# Shaping a minibinder for a DUF4426 protein

The target is a DUF4426 domain-containing protein from Gammaproteobacteria, possibly one domain of the full chain. The site combines a strand, the loop leading into it and a neighboring aromatic patch. Every structure and binding effect described here is a computational prediction, not a measurement.

Target sequence: MANPVIADSMIPEARVMDQEPVQLGSYQIYFSAFNSTFIPPSVAEQYNLRRGGRYGIVNIAIRDVAAGDMGKAVTGRISGHTMNLLTQKTNLQFSEVTEGSAIYYLADFKFSDEELLKFAIDVTPQGSSRSETLRFEQTFYK

Starting binder, 71 residues: ENEIVYFEVDGKTYAIEFHDKPAQVPGVSEDVEKLFLFVGGLQVEIKYPKGQKDKALELAKEVIEEVNKKQ

At the start, the binder's fourth strand pairs with the target's backbone at E13, R15 and M17. Binder F38 sits among target F34, F38, I39, N59, Y104 and L106. Each variant is compared with the baseline, the best design up to that point, and all mutations are in the binder.

## 1. Positions 37 and 52

Q: What happens with L37→A in the third strand and Q52→R in a loop?

A: The variant is about as likely to bind, by the model, and the baseline stays. L37 only grazes target F38, and Q52 grazes target M10 and P12. Such marginal contacts may matter little, but the variant's placement is too uncertain to tell.

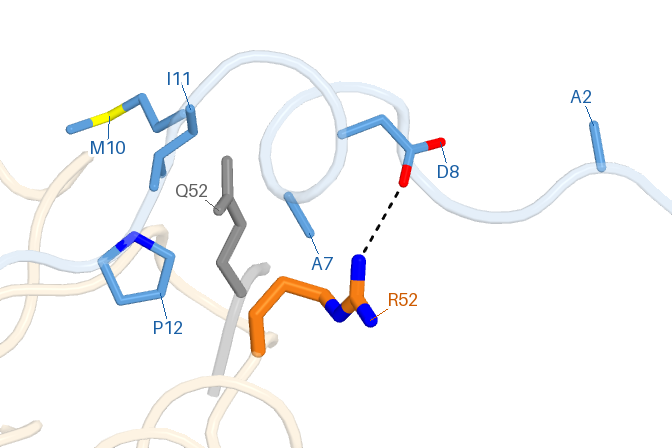
Q52→R near target M10, I11 and P12, with the old side chain gray, the new one orange and target residues blue. Only one of the repeated predictions is pictured each time, with dashes for its possible hydrogen bonds; only those that persist from model to model count as bonds in the text.

## 2. Positions 23 and 43

Q: How does the design respond to A23→F in a loop and Q43→N in the fourth strand?

A: The pair is computed to be favorable and becomes the baseline. Residue 23 has no stable target contact in either form. The shorter N43 keeps its backbone pairing with target M17 and trades packing on M17 and F34 for hydrogen bonds to target D18 and S32. Binder G27 also gains backbone pairing with target D8. The new polar contacts may help, though neither mutation is tested alone.

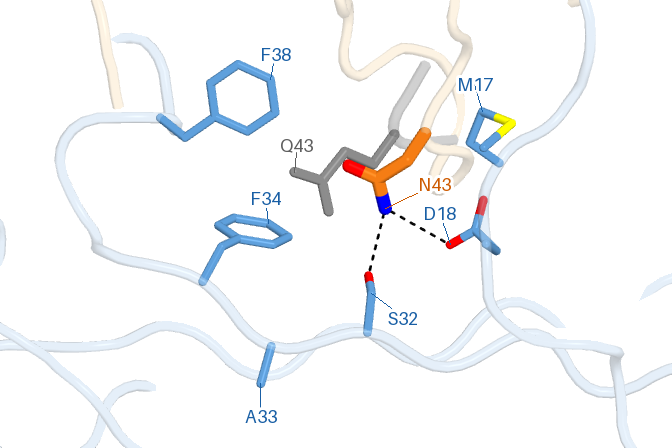
Q43→N with target M17, D18, S32 and F34.

## 3. Positions 17, 40 and 47

Q: What about E17→N in the second strand, G40→A in a loop and K47→R in the fourth strand?

A: This variant is far more likely to bind, by the model, and all three mutations carry forward. E17 merely brushes target F38, whereas N17 packs on target T37 and F38 and hydrogen-bonds to T37's side chain and backbone. A small neutral amide, able to donate and accept hydrogen bonds, plausibly fits better than a carboxylate.

A40 remains in light contact, and R47 keeps its backbone pairing with target E13 despite the like charge of target R15 nearby. Binder K12 gains packing on target P40 and a salt bridge to target E99. The credit belongs to the set.

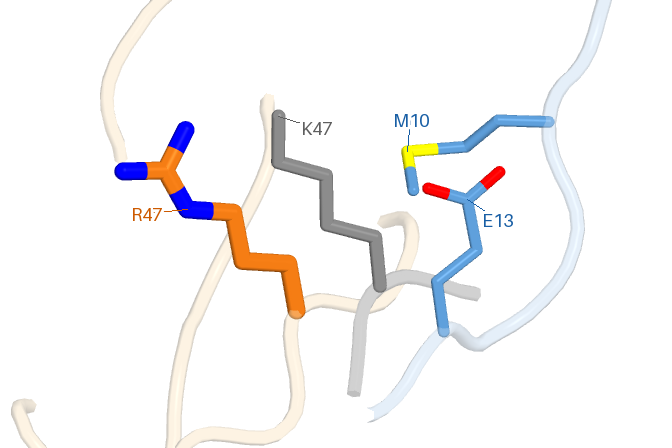
K47→R beside target M10 and E13.

## 4. Positions 6 and 46

Q: How do Y6→L in the first strand and I46→T in the fourth fare?

A: They are computed to be strongly unfavorable, leaving no reliable pose. In the baseline, Y6 packs on target P41 and R51 and hydrogen-bonds to R51, while I46 packs on target A14. Leucine lacks tyrosine's ring and hydroxyl, and threonine makes a nonpolar contact more polar. Either could be responsible.

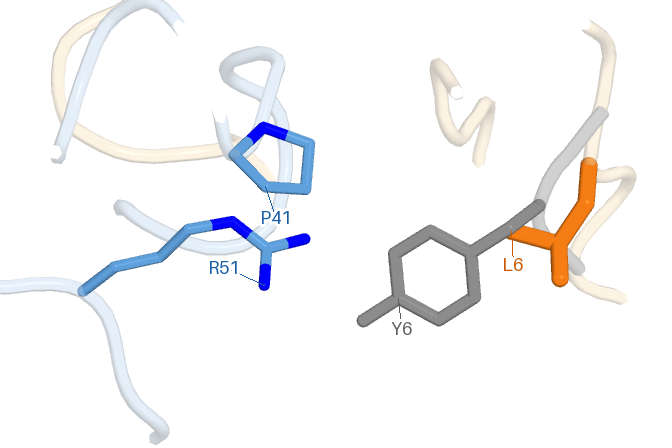
Y6→L with target P41 and R51, overlaid on the baseline pose.

## 5. Positions 27 and 45

Q: What follows from G27→L in a loop and E45→S in the fourth strand?

A: By the model, binding becomes far less likely, and the binder cannot be placed with confidence. G27 pairs with the backbone of target D8, perhaps in a shape leucine cannot adopt. E45 pairs and forms a salt bridge with target R15, and packs on target M17. Serine is probably too short for that packing.

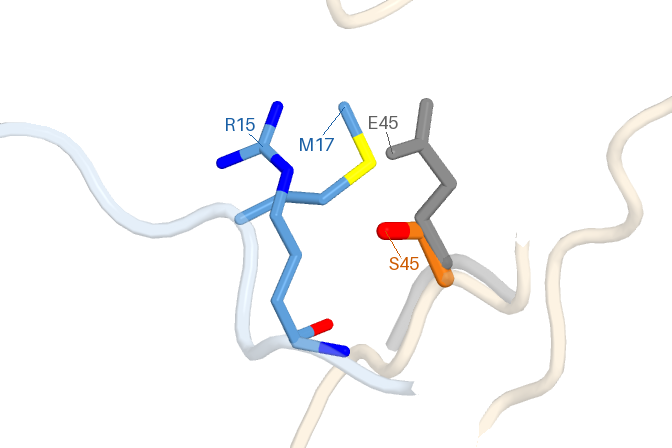
E45→S with target R15 and M17, overlaid on the baseline pose.

## 6. Positions 17, 36 and 59

Q: What do N17→E, F36→S in the third strand and L59→V in the helix do together?

A: The combination is computed to be very unfavorable. E17 loses the hydrogen bonds to target T37. S36 still meets target F38, with much less surface to offer, and V59 only skims target P12 and A14, where L59 packs on target P12 and E13. Binder K12's salt bridge also goes, so the damage may be cumulative.

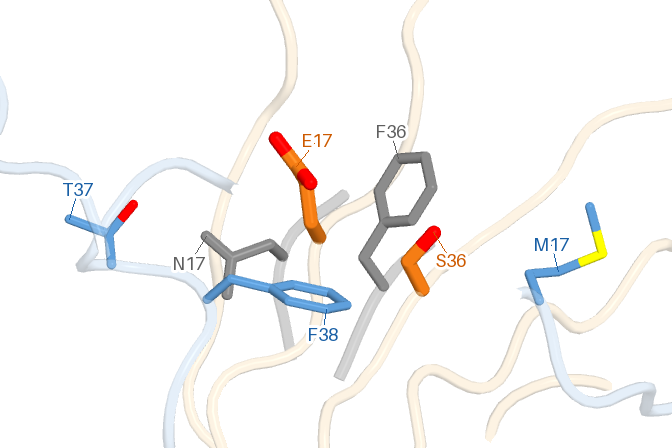
N17→E and F36→S with target M17, T37 and F38.

## 7. Positions 17 and 49

Q: And N17→E with P49→D in the fourth strand?

A: Binding is much less likely, by the model, and no dependable pose emerges. The amide that bonds to target T37 is removed, and a charge replaces the proline ring lying on target M10 and P12. Aspartate would be expected to suit that nonpolar surface poorly.

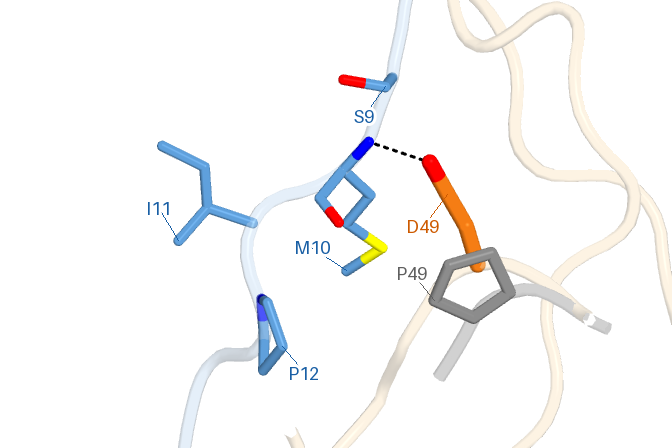
P49→D beside target S9, M10, I11 and P12.

## 8. Positions 12 and 45

Q: What is the effect of K12→R in the second strand with E45→Q?

A: The pair is computed to be roughly neutral, so the baseline stands. R12 preserves the packing on target P40 and the salt bridge to target E99. Q45 gives up the salt bridge to target R15 but keeps the backbone pairing and the packing on target M17. This suggests that reach matters more than charge at position 45.

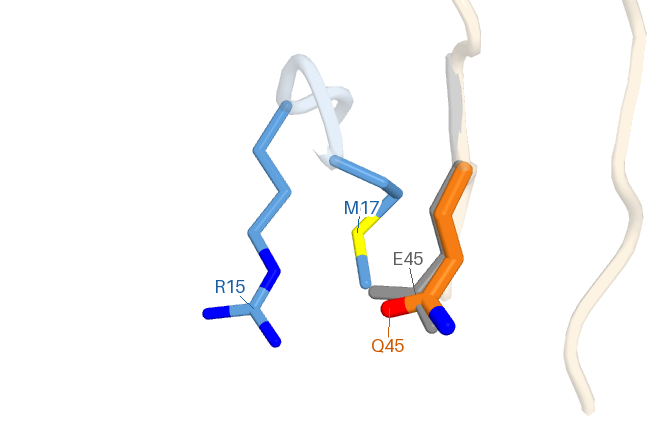
E45→Q with target R15 and M17.

## 9. Positions 6, 41 and 55

Q: Where do Y6→L, G41→A in a loop and K55→R in the helix lead?

A: They give a design far less likely to bind, by the model, with no trustworthy placement. L6 again removes the hydrogen-bonding partner for target R51. G41 bonds through its backbone to target N59, and a methyl group could crowd or strain that loop. K55 only grazes target P12, making it a weaker suspect.

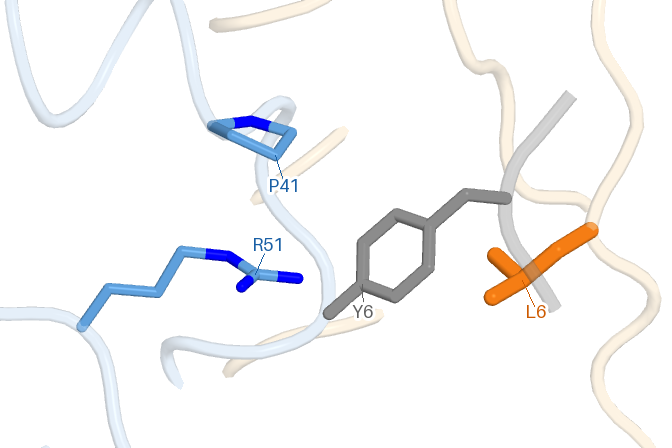
Y6→L near target P41 and R51, overlaid on the baseline pose.

## 10. Positions 36, 56 and 59

Q: How does F36→Y fare alongside A56→E and L59→A in the helix?

A: The variant is computed to be unfavorable. Y36 still packs on target F38, but neither E56 nor A59 holds a contact, whereas A56 brushes target P12 and L59 packs on it. The pose shifts, and binder K12 loses target P40 and E99. Shrinking the leucine may loosen the helix's hold.

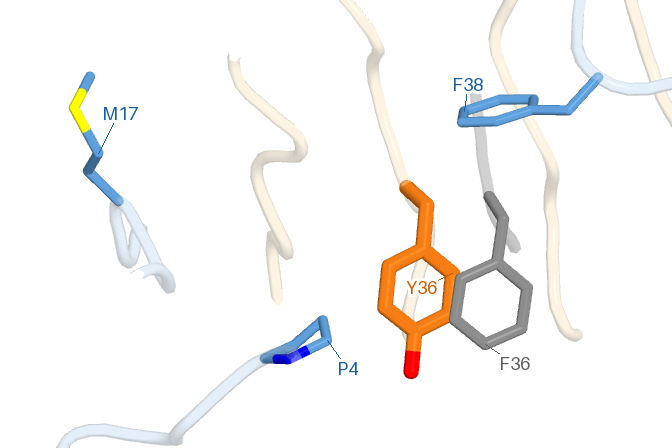
F36→Y with target M17 and F38.

## 11. Positions 29 and 40

Q: What comes of the loop mutations S29→F and A40→M?

A: The model makes this variant far less likely to bind and cannot settle on a pose. S29 pairs with the backbone of target D8, and A40 lies just against target E99, A102 and Y104. Either loop may lack room for a large side chain.

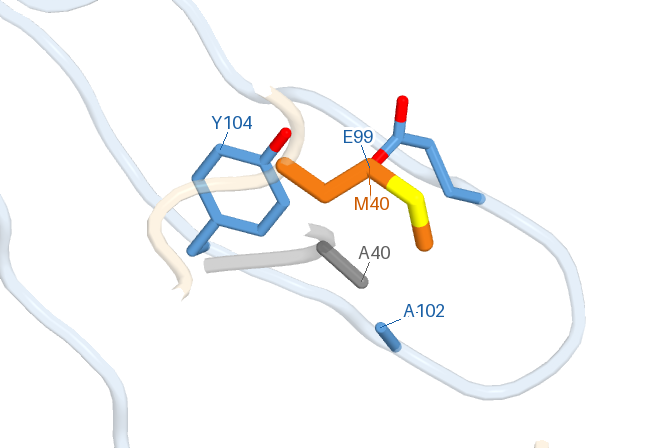
A40→M with target E99, A102 and Y104, overlaid on the baseline pose.

## 12. Positions 17, 47 and 71

Q: What about N17→Y, R47→F and, at the C-terminus, Q71→S?

A: Together they are computed to be highly unfavorable. Y17 packs on target F38 but loses the bonds to target T37. F47 keeps its backbone pairing and packs on target R15, removing the like-charge pairing. S71 touches target G100 instead of hydrogen-bonding to the backbone of target A102. The lost polar contacts, which include those of binder K12 and S29, appear to outweigh the new packing.

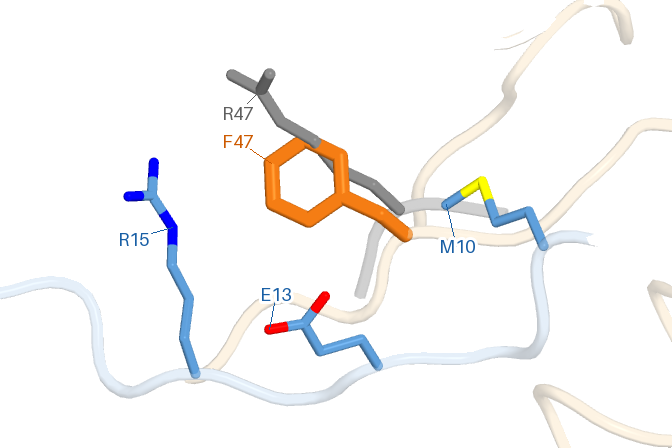
R47→F with target M10, E13 and R15.

## 13. Positions 36 and 39

Q: How do F36→I and V39→I, both in the third strand, compare?

A: This design is less likely to bind, by the model. I36 packs on target M17 as well as F38, while residue 39 has no lasting target contact either way. However, binder Y6 loses its packing on target R51, and binder K12 and Y14 lose target P40. The branched side chain may seat the sheet differently from a flat ring.

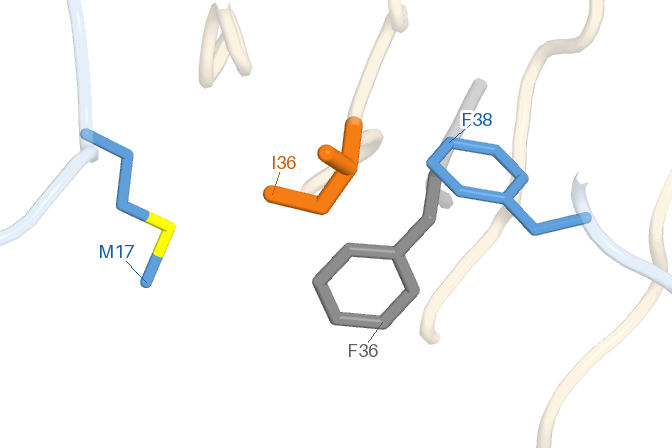
F36→I with target M17 and F38.

## 14. Positions 6 and 59

Q: What happens with Y6→W and L59→E?

A: The pair is computed to be strongly unfavorable, and its pose is uncertain. Tryptophan is bulkier and lacks the hydroxyl available to target R51. Glutamate would put a negative charge where leucine packs on target P12 and the acidic E13. Both are plausible causes.

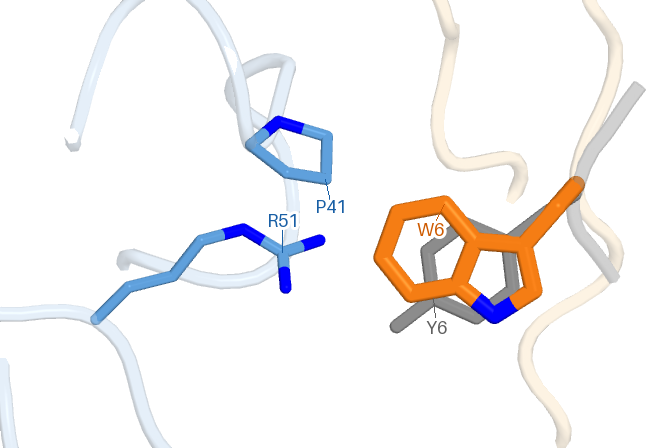
Y6→W with target P41 and R51.

## 15. Positions 36, 48 and 49

Q: What does F36→W do with Y48→L and P49→F in the fourth strand?

A: By the model, the variant is much less likely to bind. W36 reaches target M17 and F34 in addition to F38. But L48 only grazes target P12, on which Y48 packs, and F49 moves from target M10 and P12 to I11. Binder V28 loses target M10 too, suggesting that the fit around this target loop suffers.

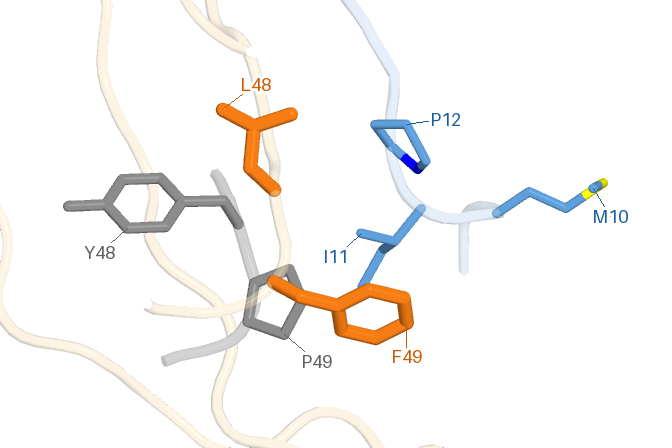
P49→F and Y48→L with target M10, I11 and P12.

## 16. Positions 13 and 46

Q: How does the design respond to T13→E in the second strand and I46→V?

A: The mutations are computed to be favorable and form the new baseline. Binder residue 13 brushes target P40 and P41 before and after, and V46 packs on target A14 as isoleucine does. The contacts do not explain the gain.

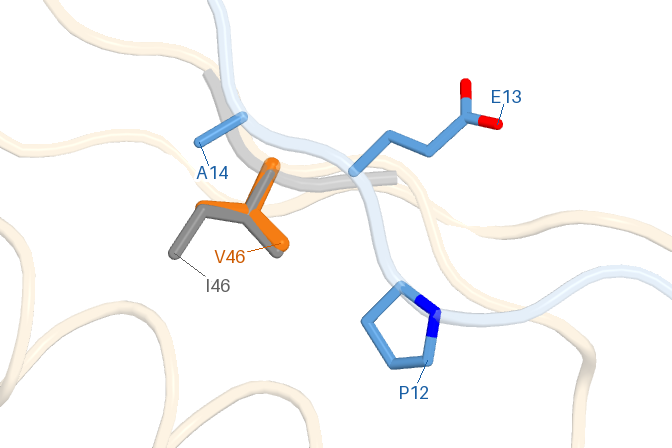
I46→V with target P12, E13 and A14.

## 17. Positions 32, 55 and 62

Q: What follows from V32→Y in the third strand, with K55→L and E62→K in the helix?

A: Binding is far less likely, by the model. Y32 loses valine's packing on target M10, L55 loses a light touch on target P12, and residue 62 stays out of steady contact. Binder E13 gains hydrogen bonds to target S42, but binder K12 and Y14 lose target P40, and N17 loses the backbone of target T37. The larger ring may disturb the fit.

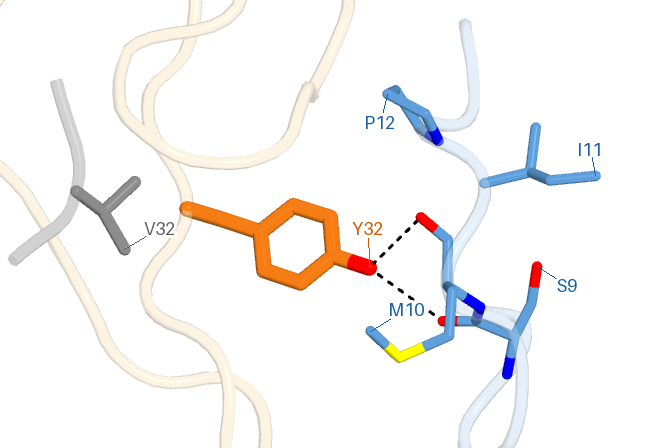
V32→Y near target S9, M10, I11 and P12.

## The resulting design

The best design is variant 16, which carries T13→E, E17→N, A23→F, G40→A, Q43→N, I46→V and K47→R. By the model, it is far more likely to bind than the start, and its interface is confidently predicted.

Final sequence: ENEIVYFEVDGKEYAINFHDKPFQVPGVSEDVEKLFLFVAGLNVEVRYPKGQKDKALELAKEVIEEVNKKQ

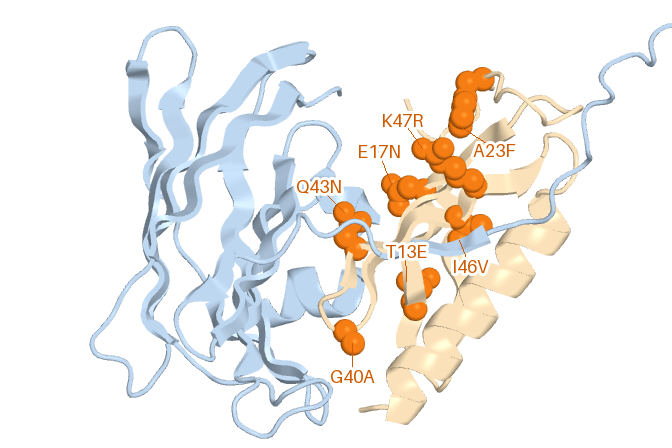
The final complex, with the target pale blue, the binder pale orange and side chains that differ from the start as orange spheres.

## What this target wants

Because mutations come in groups, preferences at single positions are inferences. The predictions favor a binder strand that pairs with target M17, R15 and E13 through positions 43, 45 and 47. Asparagine suits 43, a long side chain such as glutamate or glutamine suits 45, and valine suits 46, against target A14.

Around the aromatic patch, they favor phenylalanine at binder positions 36 and 38, although 38 is never varied. Polar contacts surround it: binder N17 with target T37, binder Y6 with target R51, and lysine or arginine at 12 with target E99. The target's M10–P12 loop appears to want close nonpolar packing from binder V28, V32, Y48, P49 and L59.

The predictions disfavor variants that add bulk at binder loop positions 27, 29, 40 and 41, put acids at 17, 49 or 59, or shrink L59. Extra packing in one place is not enough: in these models, it repeatedly fails to offset contacts lost elsewhere.